A tryptophan on a helix near the end of the chain is the landmark of this site on the Norphogenetic protein from Escherichia coli. Beside it runs an exposed strand edge, with another helix on the far side.

Target sequence: MLLSLPDVKEREVRDGVLCFRRVAERGTEPKNTNSPEWRAWRWSAHFGLCEDENEIASGNSAYGALNLVFHIGFKHVALVGVDATQEPRVHSGGTPKNLSHLPLLFQSAREQIDVVSCGKMGGIPQMTLKEWLKNT

Starting design, a 64-residue minibinder: QYDFAIRVRIFPDDGKAEVADVKLIRNENGELYAVIKEADDDDESADEFFEKIRKLLRELRRER

The predicted pose of the binder on its target:
Amino acid sequence: MLLSLPDVKEREVRDGVLCFRRVAERGTEPKNTNSPEWRAWRWSAHFGLCEDENEIASGNSAYGALNLVFHIGFKHVALVGVDATQEPRVHSGGTPKNLSHLPLLFQSAREQIDVVSCGKMGGIPQMTLKEWLKNT
Amino acid sequence: QYDFAIRVRIFPDDGKAEVADVKLIRNENGELYAVIKEADDDDESADEFFEKIRKLLRELRRER
């Protein structure tokens, strides 16, 4: 499928792509290494979407995409297939994925954008995609 | 109301790309809605995801 960038306010273009500073924070390591807070620290997550249009918050690919559409001016976002399980997924040749920190990231963005979950992620409003699309 | 789709690729300085599929919807009132799917090792392709949304939008329009 061919993808094209929508009407994005251009800030800086290098070699035909939009360029942003990836904002990452790494403070004091939390004591509980099994906690969502430790996972956020481990991935250098930035809480809250970056208001500076030159910046994108670090922590997860969907969260970064959320920050991008926030810059474009979107006010309503549904997340599909973004699951925040505490059980690592083990796959042949793959590293287990523990995404338990994602509720913290997306919660931190709720005052900036109406983001909801259509997946297995608590901490923000949940609904089915069909239910959410009724409001478009 | 119209919709279109993009794939977002984020290339951080360490060179590891992050990918998400995004459906962008502008309703009849000009309001902007986005559906974000994390492009991971799931079974659903981007094309299947976008077509599912298009079908849902058609069904909902008929129910009005």
């Amino acid at each position: 499928m061919l993808l094209s960038l929508p009407d994005v306010k251009e800030r800086e273009v290098r070699d035909g792509v939009l360029c942003f500073r990836r904002v990452a924070e790494r403070g004091t390591e939390p004591k509980n290494t099994n906690s969502p807070e430790w996972r956020a620290w481990r991935w250098s997550a930035h809480f809250g979407l970056c208001e500076d249009e030159n910046e994108i918050a670090s922590g997860n690919s969907a969260y970064g995409a959320l920050n991008l559409v926030f810059h474009i001016g979107f006010k309503h976002v549904a997340l599909v297939g973004v699951d925040a399980t505490q059980e690592p997924r083990v796959h042949s040749g793959g590293t287990p994925k523990n995404l338990s920190h994602l509720p913290l990231l997306f919660q931190s963005a709720r005052e900036q954008i109406d983001v909801v979950s259509c997946g297995k992620m608590g901490g923000i409003p949940q609904m089915t995609l069909k239910e959410w699309l009724k409001n478009t | 109301q119209y919709d279109f789709a993009i794939r977002v690729r984020i290339f951080p300085d360490d060179g590891k790309a992050e990918v998400a599929d995004v459906k962008l919807i502008r309703n009849e009132n000009g309001e902007l809605y986005a559906v974000i799917k994390e492009a991971d090792d799931d079974d659903e392709s981007a094309d299947e995801f976008f077509e599912k949304i298009r079908k849902l939008l058609r069904e909902l329009r008929r129910e009005r």

The binder's third strand pairs with the target strand through backbone hydrogen bonds to His76, Ala78 and Val80. Binder Tyr33 and Val35 meet that tryptophan, target Trp132, and the binder's helix lies against target Lys130 and Leu133. Every structure and outcome here is computed, and none is measured in a laboratory. All mutations are in the binder, and each candidate is compared with the current lead, initially the starting design.

## Candidate 1: loop and helix

What happens with Asp40Glu in a loop, plus Glu59Asp and Leu60Gln in the helix?

Prediction: The predicted effect is negative, and the starting design stays. Asp40 forms a salt bridge with target Lys97, Glu59 grazes target Lys130, and Leu60 rests against target Lys130, Leu133 and Lys134. The mutant cannot be placed reliably, so its contacts are unknown. Polar glutamine may suit that surface less than leucine, but no mutation is tested alone.

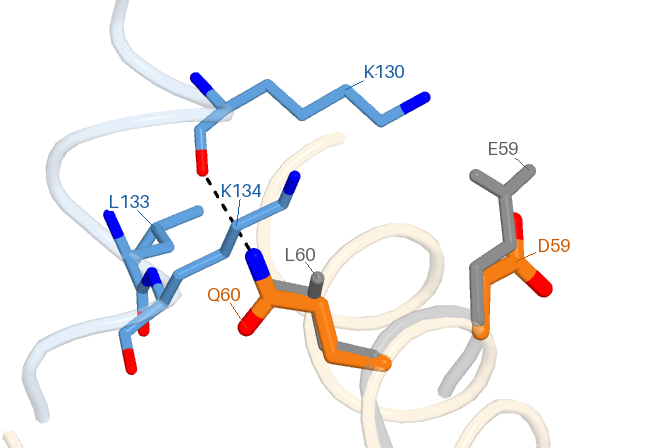
Leu60Gln and Glu59Asp beside target Lys130, Leu133 and Lys134, with old side chains gray, new ones orange and target residues blue. The close-ups each come from a single predicted structure, whose polar contacts are dashed; the description keeps to bonds found in a majority of the models.

## Candidate 2: the pairing strand

Does Lys37Arg, which keeps the positive charge, matter?

Prediction: Predicted affinity is higher, and this becomes the current lead. Lysine only brushes target Val80, whereas arginine settles against it. The pose shifts, and a backbone hydrogen bond from binder Val19 to target Ser61 replaces the bond from binder Glu38. The longer side chain may help directly or through this repositioning.

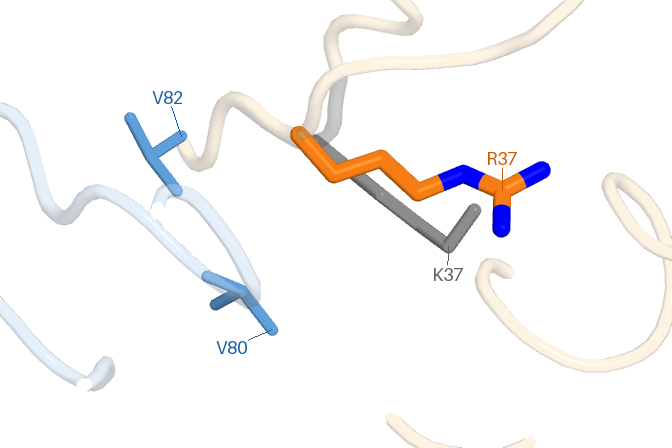
Lys37Arg beside target Val80 and Val82.

## Candidate 3: the first strand

What does shortening a side chain with Arg9Ser do?

Prediction: Predicted binding is essentially unchanged, so Arg9 stays. Arginine has no lasting contact with the target. In a shifted pose, serine makes a backbone hydrogen bond with target Leu3, but binder Val19 loses its bond to target Ser61. The two changes may cancel.

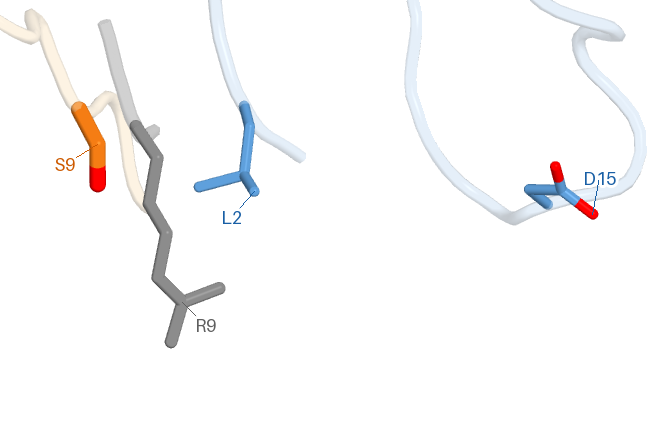
Arg9Ser with target Leu2 and Asp15.

## Candidate 4: a ring at position 37

How does Arg37Tyr fare on the pairing strand?

Prediction: It is a far poorer predicted binder, and Arg37 remains. The arginine lies against target Val80, while the tyrosine mutant has no dependable pose. Since lysine and arginine both allow one, this position may need flexibility or positive charge.

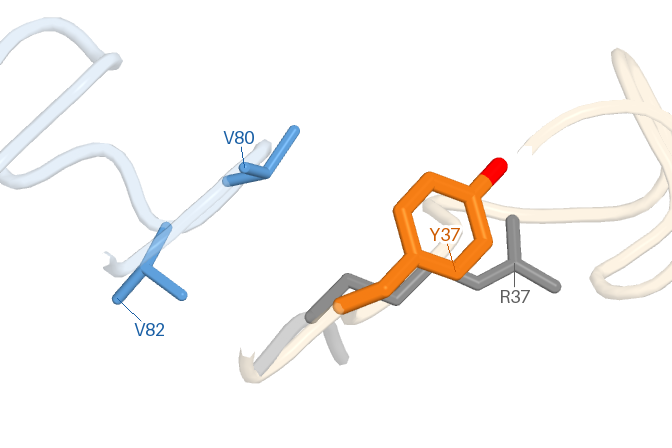
Arg37Tyr beside target Val80 and Val82.

## Candidate 5: two strands and a loop

What follows from Asp3Asn, Pro12Tyr and Ile36Leu together?

Prediction: The predicted effect is about neutral, and none is kept. Leu36 preserves the strand pairing and most of isoleucine's contacts, losing target Ala62. Tyr12 reaches target Phe20, Arg22 and Ile56, where proline only skims Arg22. Position 3 stays clear of the target. The pose shifts, and binder Ile10 and Phe11 gain contacts while binder Val8, Val19 and Asn27 lose some, perhaps an even trade.

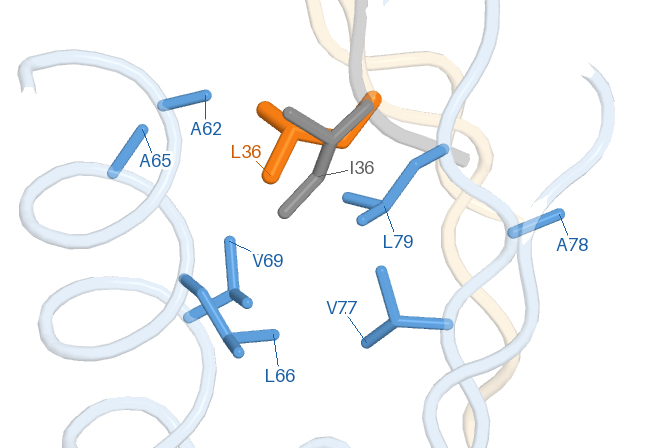
Ile36Leu among target Ala62, Ala65, Leu66, Val77 and Leu79.

## Candidate 6: the periphery

What about Asp13Trp in a loop and Ala46Asp in the helix?

Prediction: Predicted binding is reduced, and both are dropped. Asp13 just reaches target Arg22, tryptophan finds no regular partner, and position 46 is off the interface either way. Binder Ile10 and Glu18 actually gain contacts with target Arg22, so the contacts do not explain the decline.

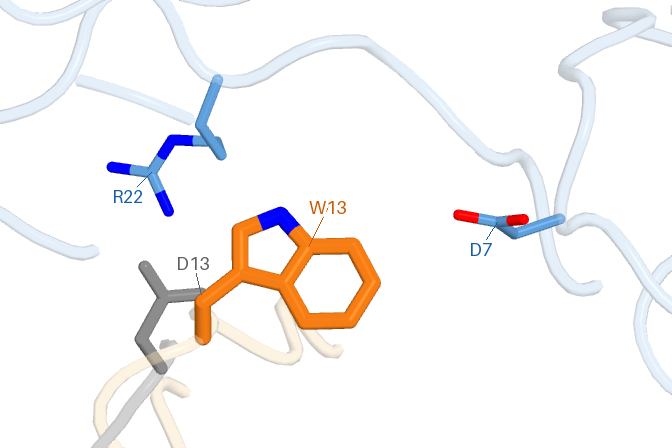
Asp13Trp with target Asp7 and Arg22.

## Candidate 7: side-chain sizes

How does the binder respond to Tyr33Trp and Ile36Val on the pairing strand, with Ala46Gly in the helix?

Prediction: Predicted affinity is lower, and the current lead stands. Trp33 keeps tyrosine's partners and adds target Asn135, and in the shifted pose binder Val22 meets target Val69. The shorter Val36, however, loses target Ala65 and Leu66, possibly underfilling that hydrophobic pocket. Gly46, like alanine, makes no contact but could loosen the helix. These effects cannot be separated.

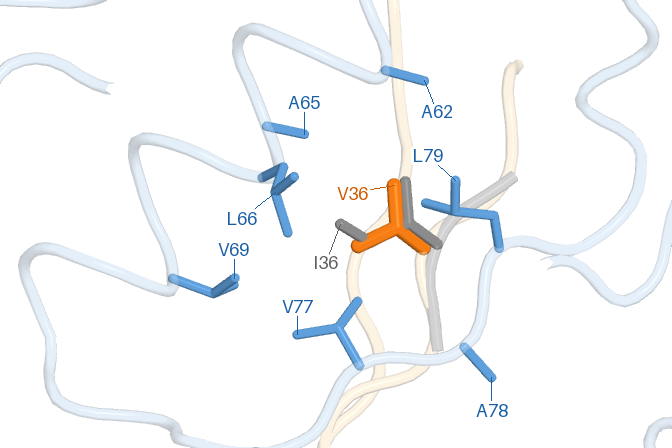
Ile36Val among target Ala62, Ala65, Leu66, Val77 and Leu79.

## Candidate 8: strand and helix

What comes of Tyr33His, combined with Arg54Tyr and Glu63Gln in the helix?

Prediction: The predicted effect is negative, so all are set aside. Like tyrosine, His33 touches target His76, Trp132 and Thr136. Position 54 remains out of contact, and Gln63 loses a faint touch on target Lys130. A smaller ring or the lost negative charge could matter, but the contacts offer no clear cause.

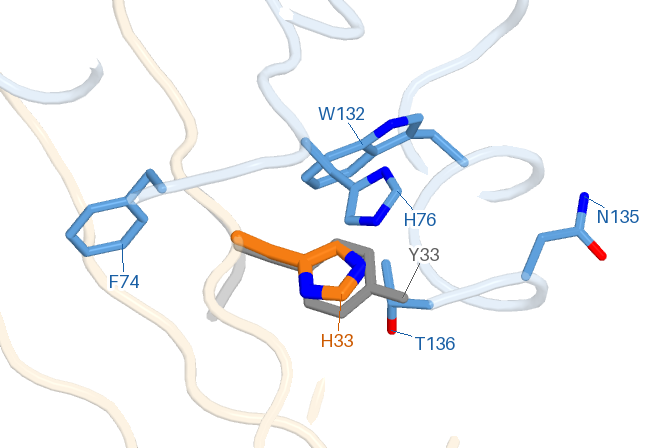
Tyr33His beside target His76, Trp132 and Thr136.

## Candidate 9: first and third strands

What is the result of Ile10Met with Tyr33Ser?

Prediction: The pair makes a poorer predicted binder and is not retained. The pose shifts, and Met10 adds target Arg22 and Ser61 to isoleucine's contact with Gly64. Ser33 still touches target His76 and Trp132 but loses Thr136. Removing the ring may cost more than methionine gains.

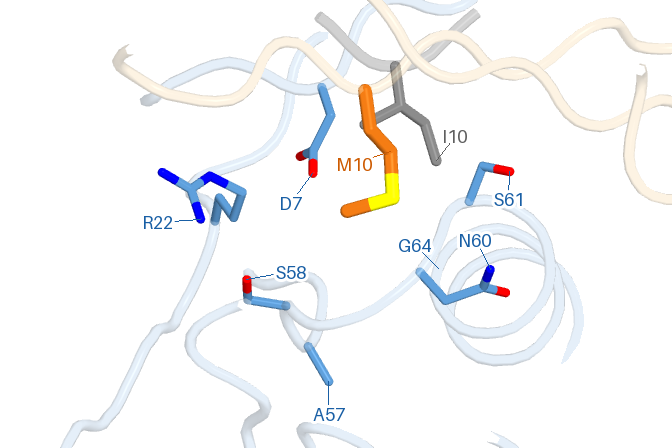
Ile10Met near target Arg22, Ser61 and Gly64.

## Candidate 10: positions 4 and 10

How do Phe4Arg and Ile10Phe affect the first strand?

Prediction: Predicted binding is improved, and both join the current lead. Ile10 meets only target Gly64, while Phe10 also reaches Leu3, Arg22, Ile56 and Ser61. The pose shifts, and binder Val8 loses target Ala65. Glycine leaves room for a flat ring against a helix, making Phe10 the likelier contributor, although the mutations are not separated. Position 4 has no persistent contact before or after.

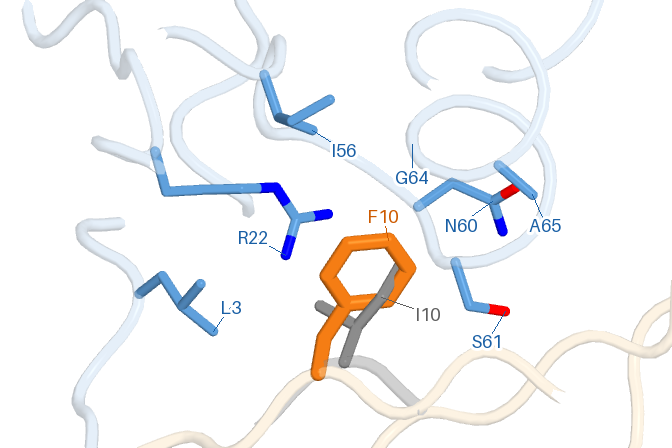
Ile10Phe among target Leu3, Arg22, Ile56, Ser61 and Gly64.

## Candidate 11: both ends of the pairing strand

What if Tyr33Trp is paired with Glu38Pro?

Prediction: Predicted affinity is lower, and neither is adopted. Trp33 touches target Asn135 but lacks tyrosine's hydrogen bond to its backbone. Pro38 sits against target Gly81 and Val82, giving up glutamate's hydrogen bond to Asn60 and salt bridge with Arg89. Binder Leu56 also loses target Leu129. The missing polar interactions are a plausible cause.

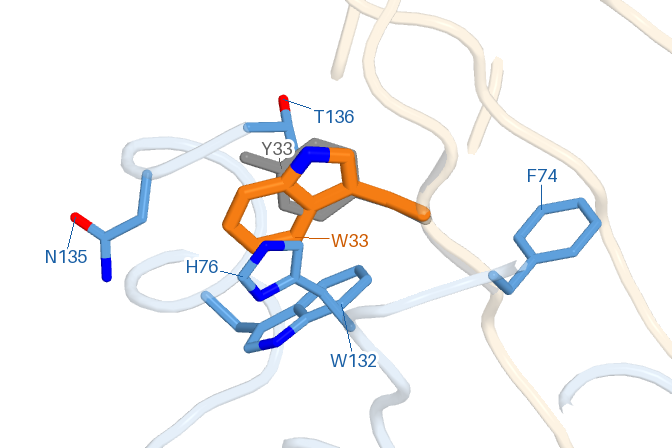
Tyr33Trp beside target His76, Trp132, Asn135 and Thr136.

## Candidate 12: charge and helix packing

Where do Glu18Lys in the second strand and Phe49Leu and Ile53Met in the helix take the design?

Prediction: Predicted binding is greatly reduced, and the current lead is kept. Glu18 forms a salt bridge with target Arg22, whereas Lys18 lands near the like charge of target Lys97. Leu49 retains target Val80. Met53 presses more closely than isoleucine on target Leu129, but binder Val35 and Leu56 lose that residue. Charge reversal is a likely culprit, even though binder Asp13 picks up a bridge to target Arg22.

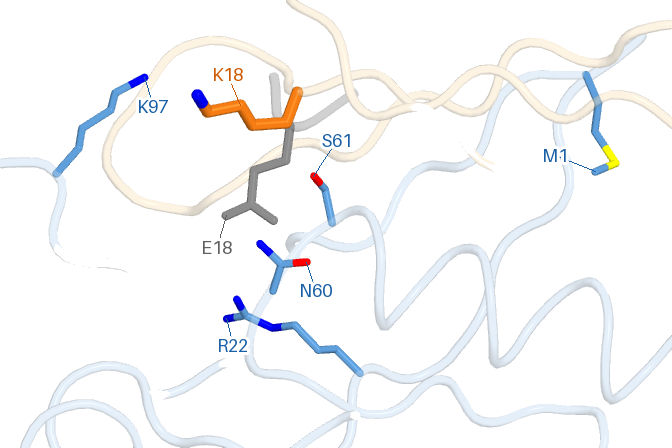
Glu18Lys near target Arg22, Ser61 and Lys97.

## Candidate 13: positions 18, 37 and 57

What is the effect of Glu18Arg, Arg37Lys and Leu57Asn?

Prediction: The predicted effect is strongly negative, and none carries forward. Arg18 forfeits the bridge to target Arg22 and only grazes Ser61. Lys37 still contacts target Val80, though it undoes an earlier gain. Polar Asn57 largely lets go of target Leu133, and binder Val8 loses target Leu68. A positive charge at 18 again accompanies a steep decline, but the blame may be shared.

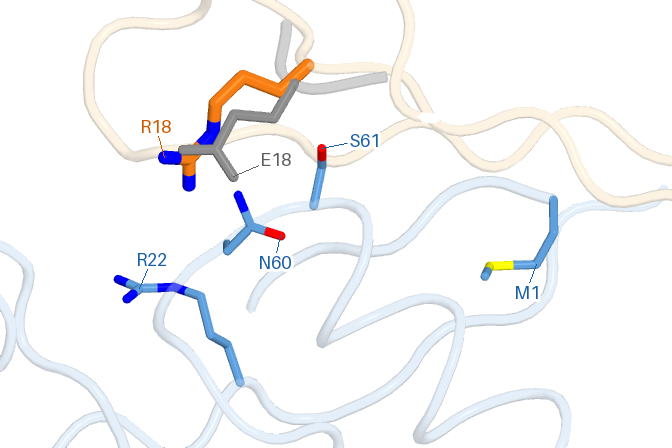
Glu18Arg near target Arg22 and Ser61.

## Candidate 14: a ring at position 36

What does Ile36Phe do by itself?

Prediction: Predicted affinity is much lower, and Ile36 stays. Isoleucine nestles among target Ala62, Ala65, Leu66, Val77 and Leu79 while its backbone bonds to Ala78 and Val80. With phenylalanine, no trustworthy pose emerges. Leucine and valine both preserve the pairing, which suggests that the ring is too bulky.

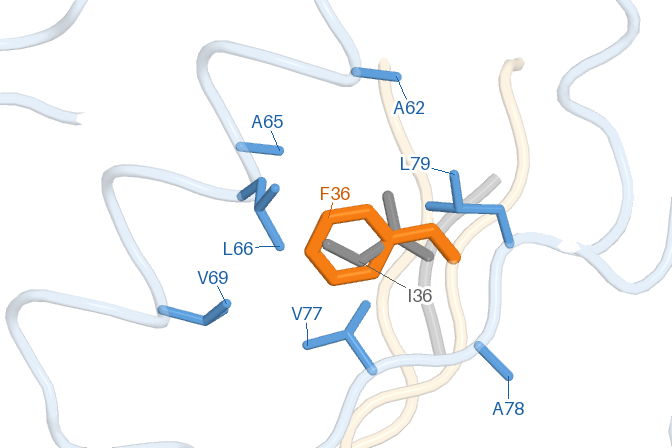
Ile36Phe among target Ala62, Ala65, Leu66, Val77 and Leu79.

## Candidate 15: terminus, strand and helix

How do Gln1Met, Lys23Leu and Ile53Val work together?

Prediction: They give a better predicted binder, which becomes the current lead. Positions 1 and 23 stay off the interface. Ile53 only skims target Leu129, while Val53 rests against target Leu133. Binder Leu56 exchanges target Leu129 for Lys130, and binder Ala20 gains target Ser61. The smaller valine may seat the helix better, though it is not tested alone.

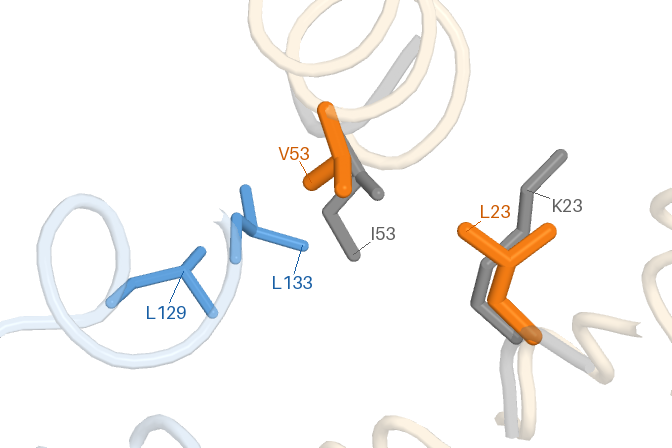
Ile53Val and Lys23Leu with target Leu129 and Leu133.

## Candidate 16: positions 2 and 8

Do Tyr2Lys and Val8Ile make a difference in the first strand?

Prediction: Predicted binding is about the same, so neither is kept. Ile8 adds target Ala65 to valine's contact with Leu68, and neither residue at position 2 engages the target. An extra contact evidently need not bring a gain.

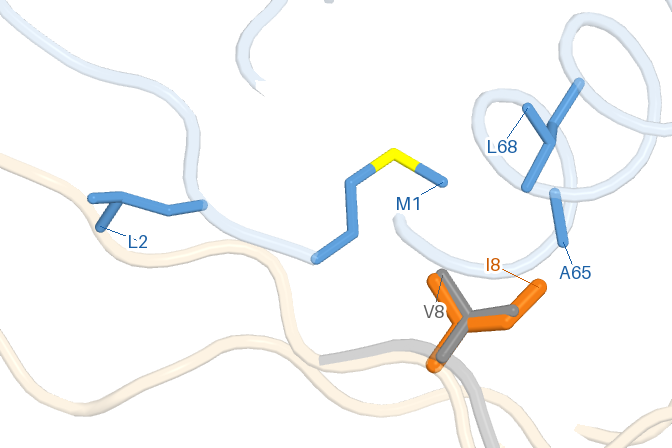
Val8Ile beside target Ala65 and Leu68.

## Candidate 17: second and third strands

What happens when Leu24Phe accompanies Leu32Met?

Prediction: This is a poorer predicted binder, and both leucines remain. Each lies against target Phe74, as do the replacements, with Phe24 also reaching target Val69 and Ile72. However, binder Tyr33 loses its hydrogen bond to the backbone of target Asn135, which may outweigh the added packing.

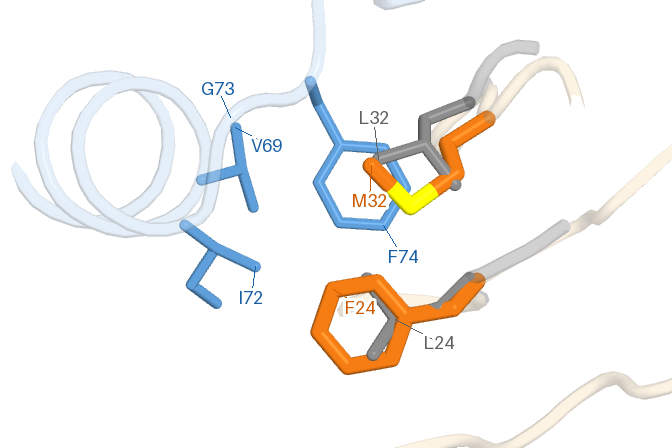
Leu32Met and Leu24Phe beside target Val69, Ile72 and Phe74.

## What the target wants

The best design is candidate 15, carrying Gln1Met, Phe4Arg, Ile10Phe, Lys23Leu, Lys37Arg and Ile53Val. Its predicted binding is much better than that of the start, and its interface is modelled with confidence.

Final sequence: MYDRAIRVRFFPDDGKAEVADVLLIRNENGELYAVIREADDDDESADEFFEKVRKLLRELRRER

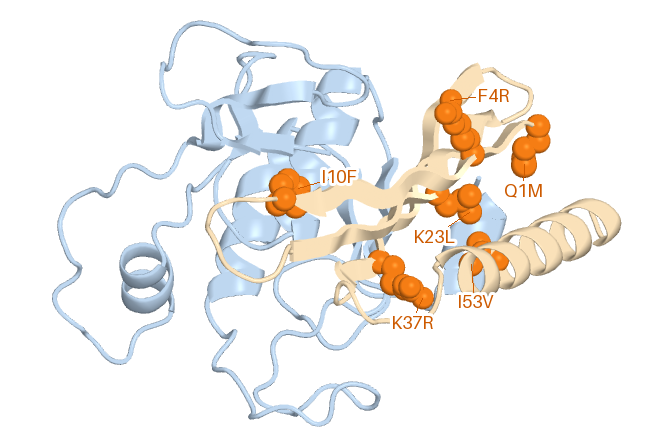
The whole final complex, with the target pale blue, the binder pale orange and side chains that differ from the start as orange spheres.

The predictions favor a binder strand paired through Ala34 and Ile36 with target His76, Ala78 and Val80. Position 36 suits isoleucine, or perhaps leucine, in the hydrophobic pocket. Tyr33 lies against target Trp132 and bonds to the Asn135 backbone, and every candidate replacing it does worse, though always with other mutations. Arginine is preferred at 37, although it has no firm contact in the final model.

Around this strand, the predictions favor Phe10 over target Gly64, leucines at 24 and 32 against target Phe74, and a hydrophobic helix face of Val53, Leu56, Leu57 and Leu60 around target Leu133. Glutamate suits position 38, near target Arg89, and position 18, although that residue's bridge to target Arg22 is absent from the final model.

The clearest things to avoid are phenylalanine at 36 and tyrosine at 37. With less certainty, because they appear only in combinations, the predictions also disfavor positive charge at 18, proline at 38 and polar side chains at 57 and 60.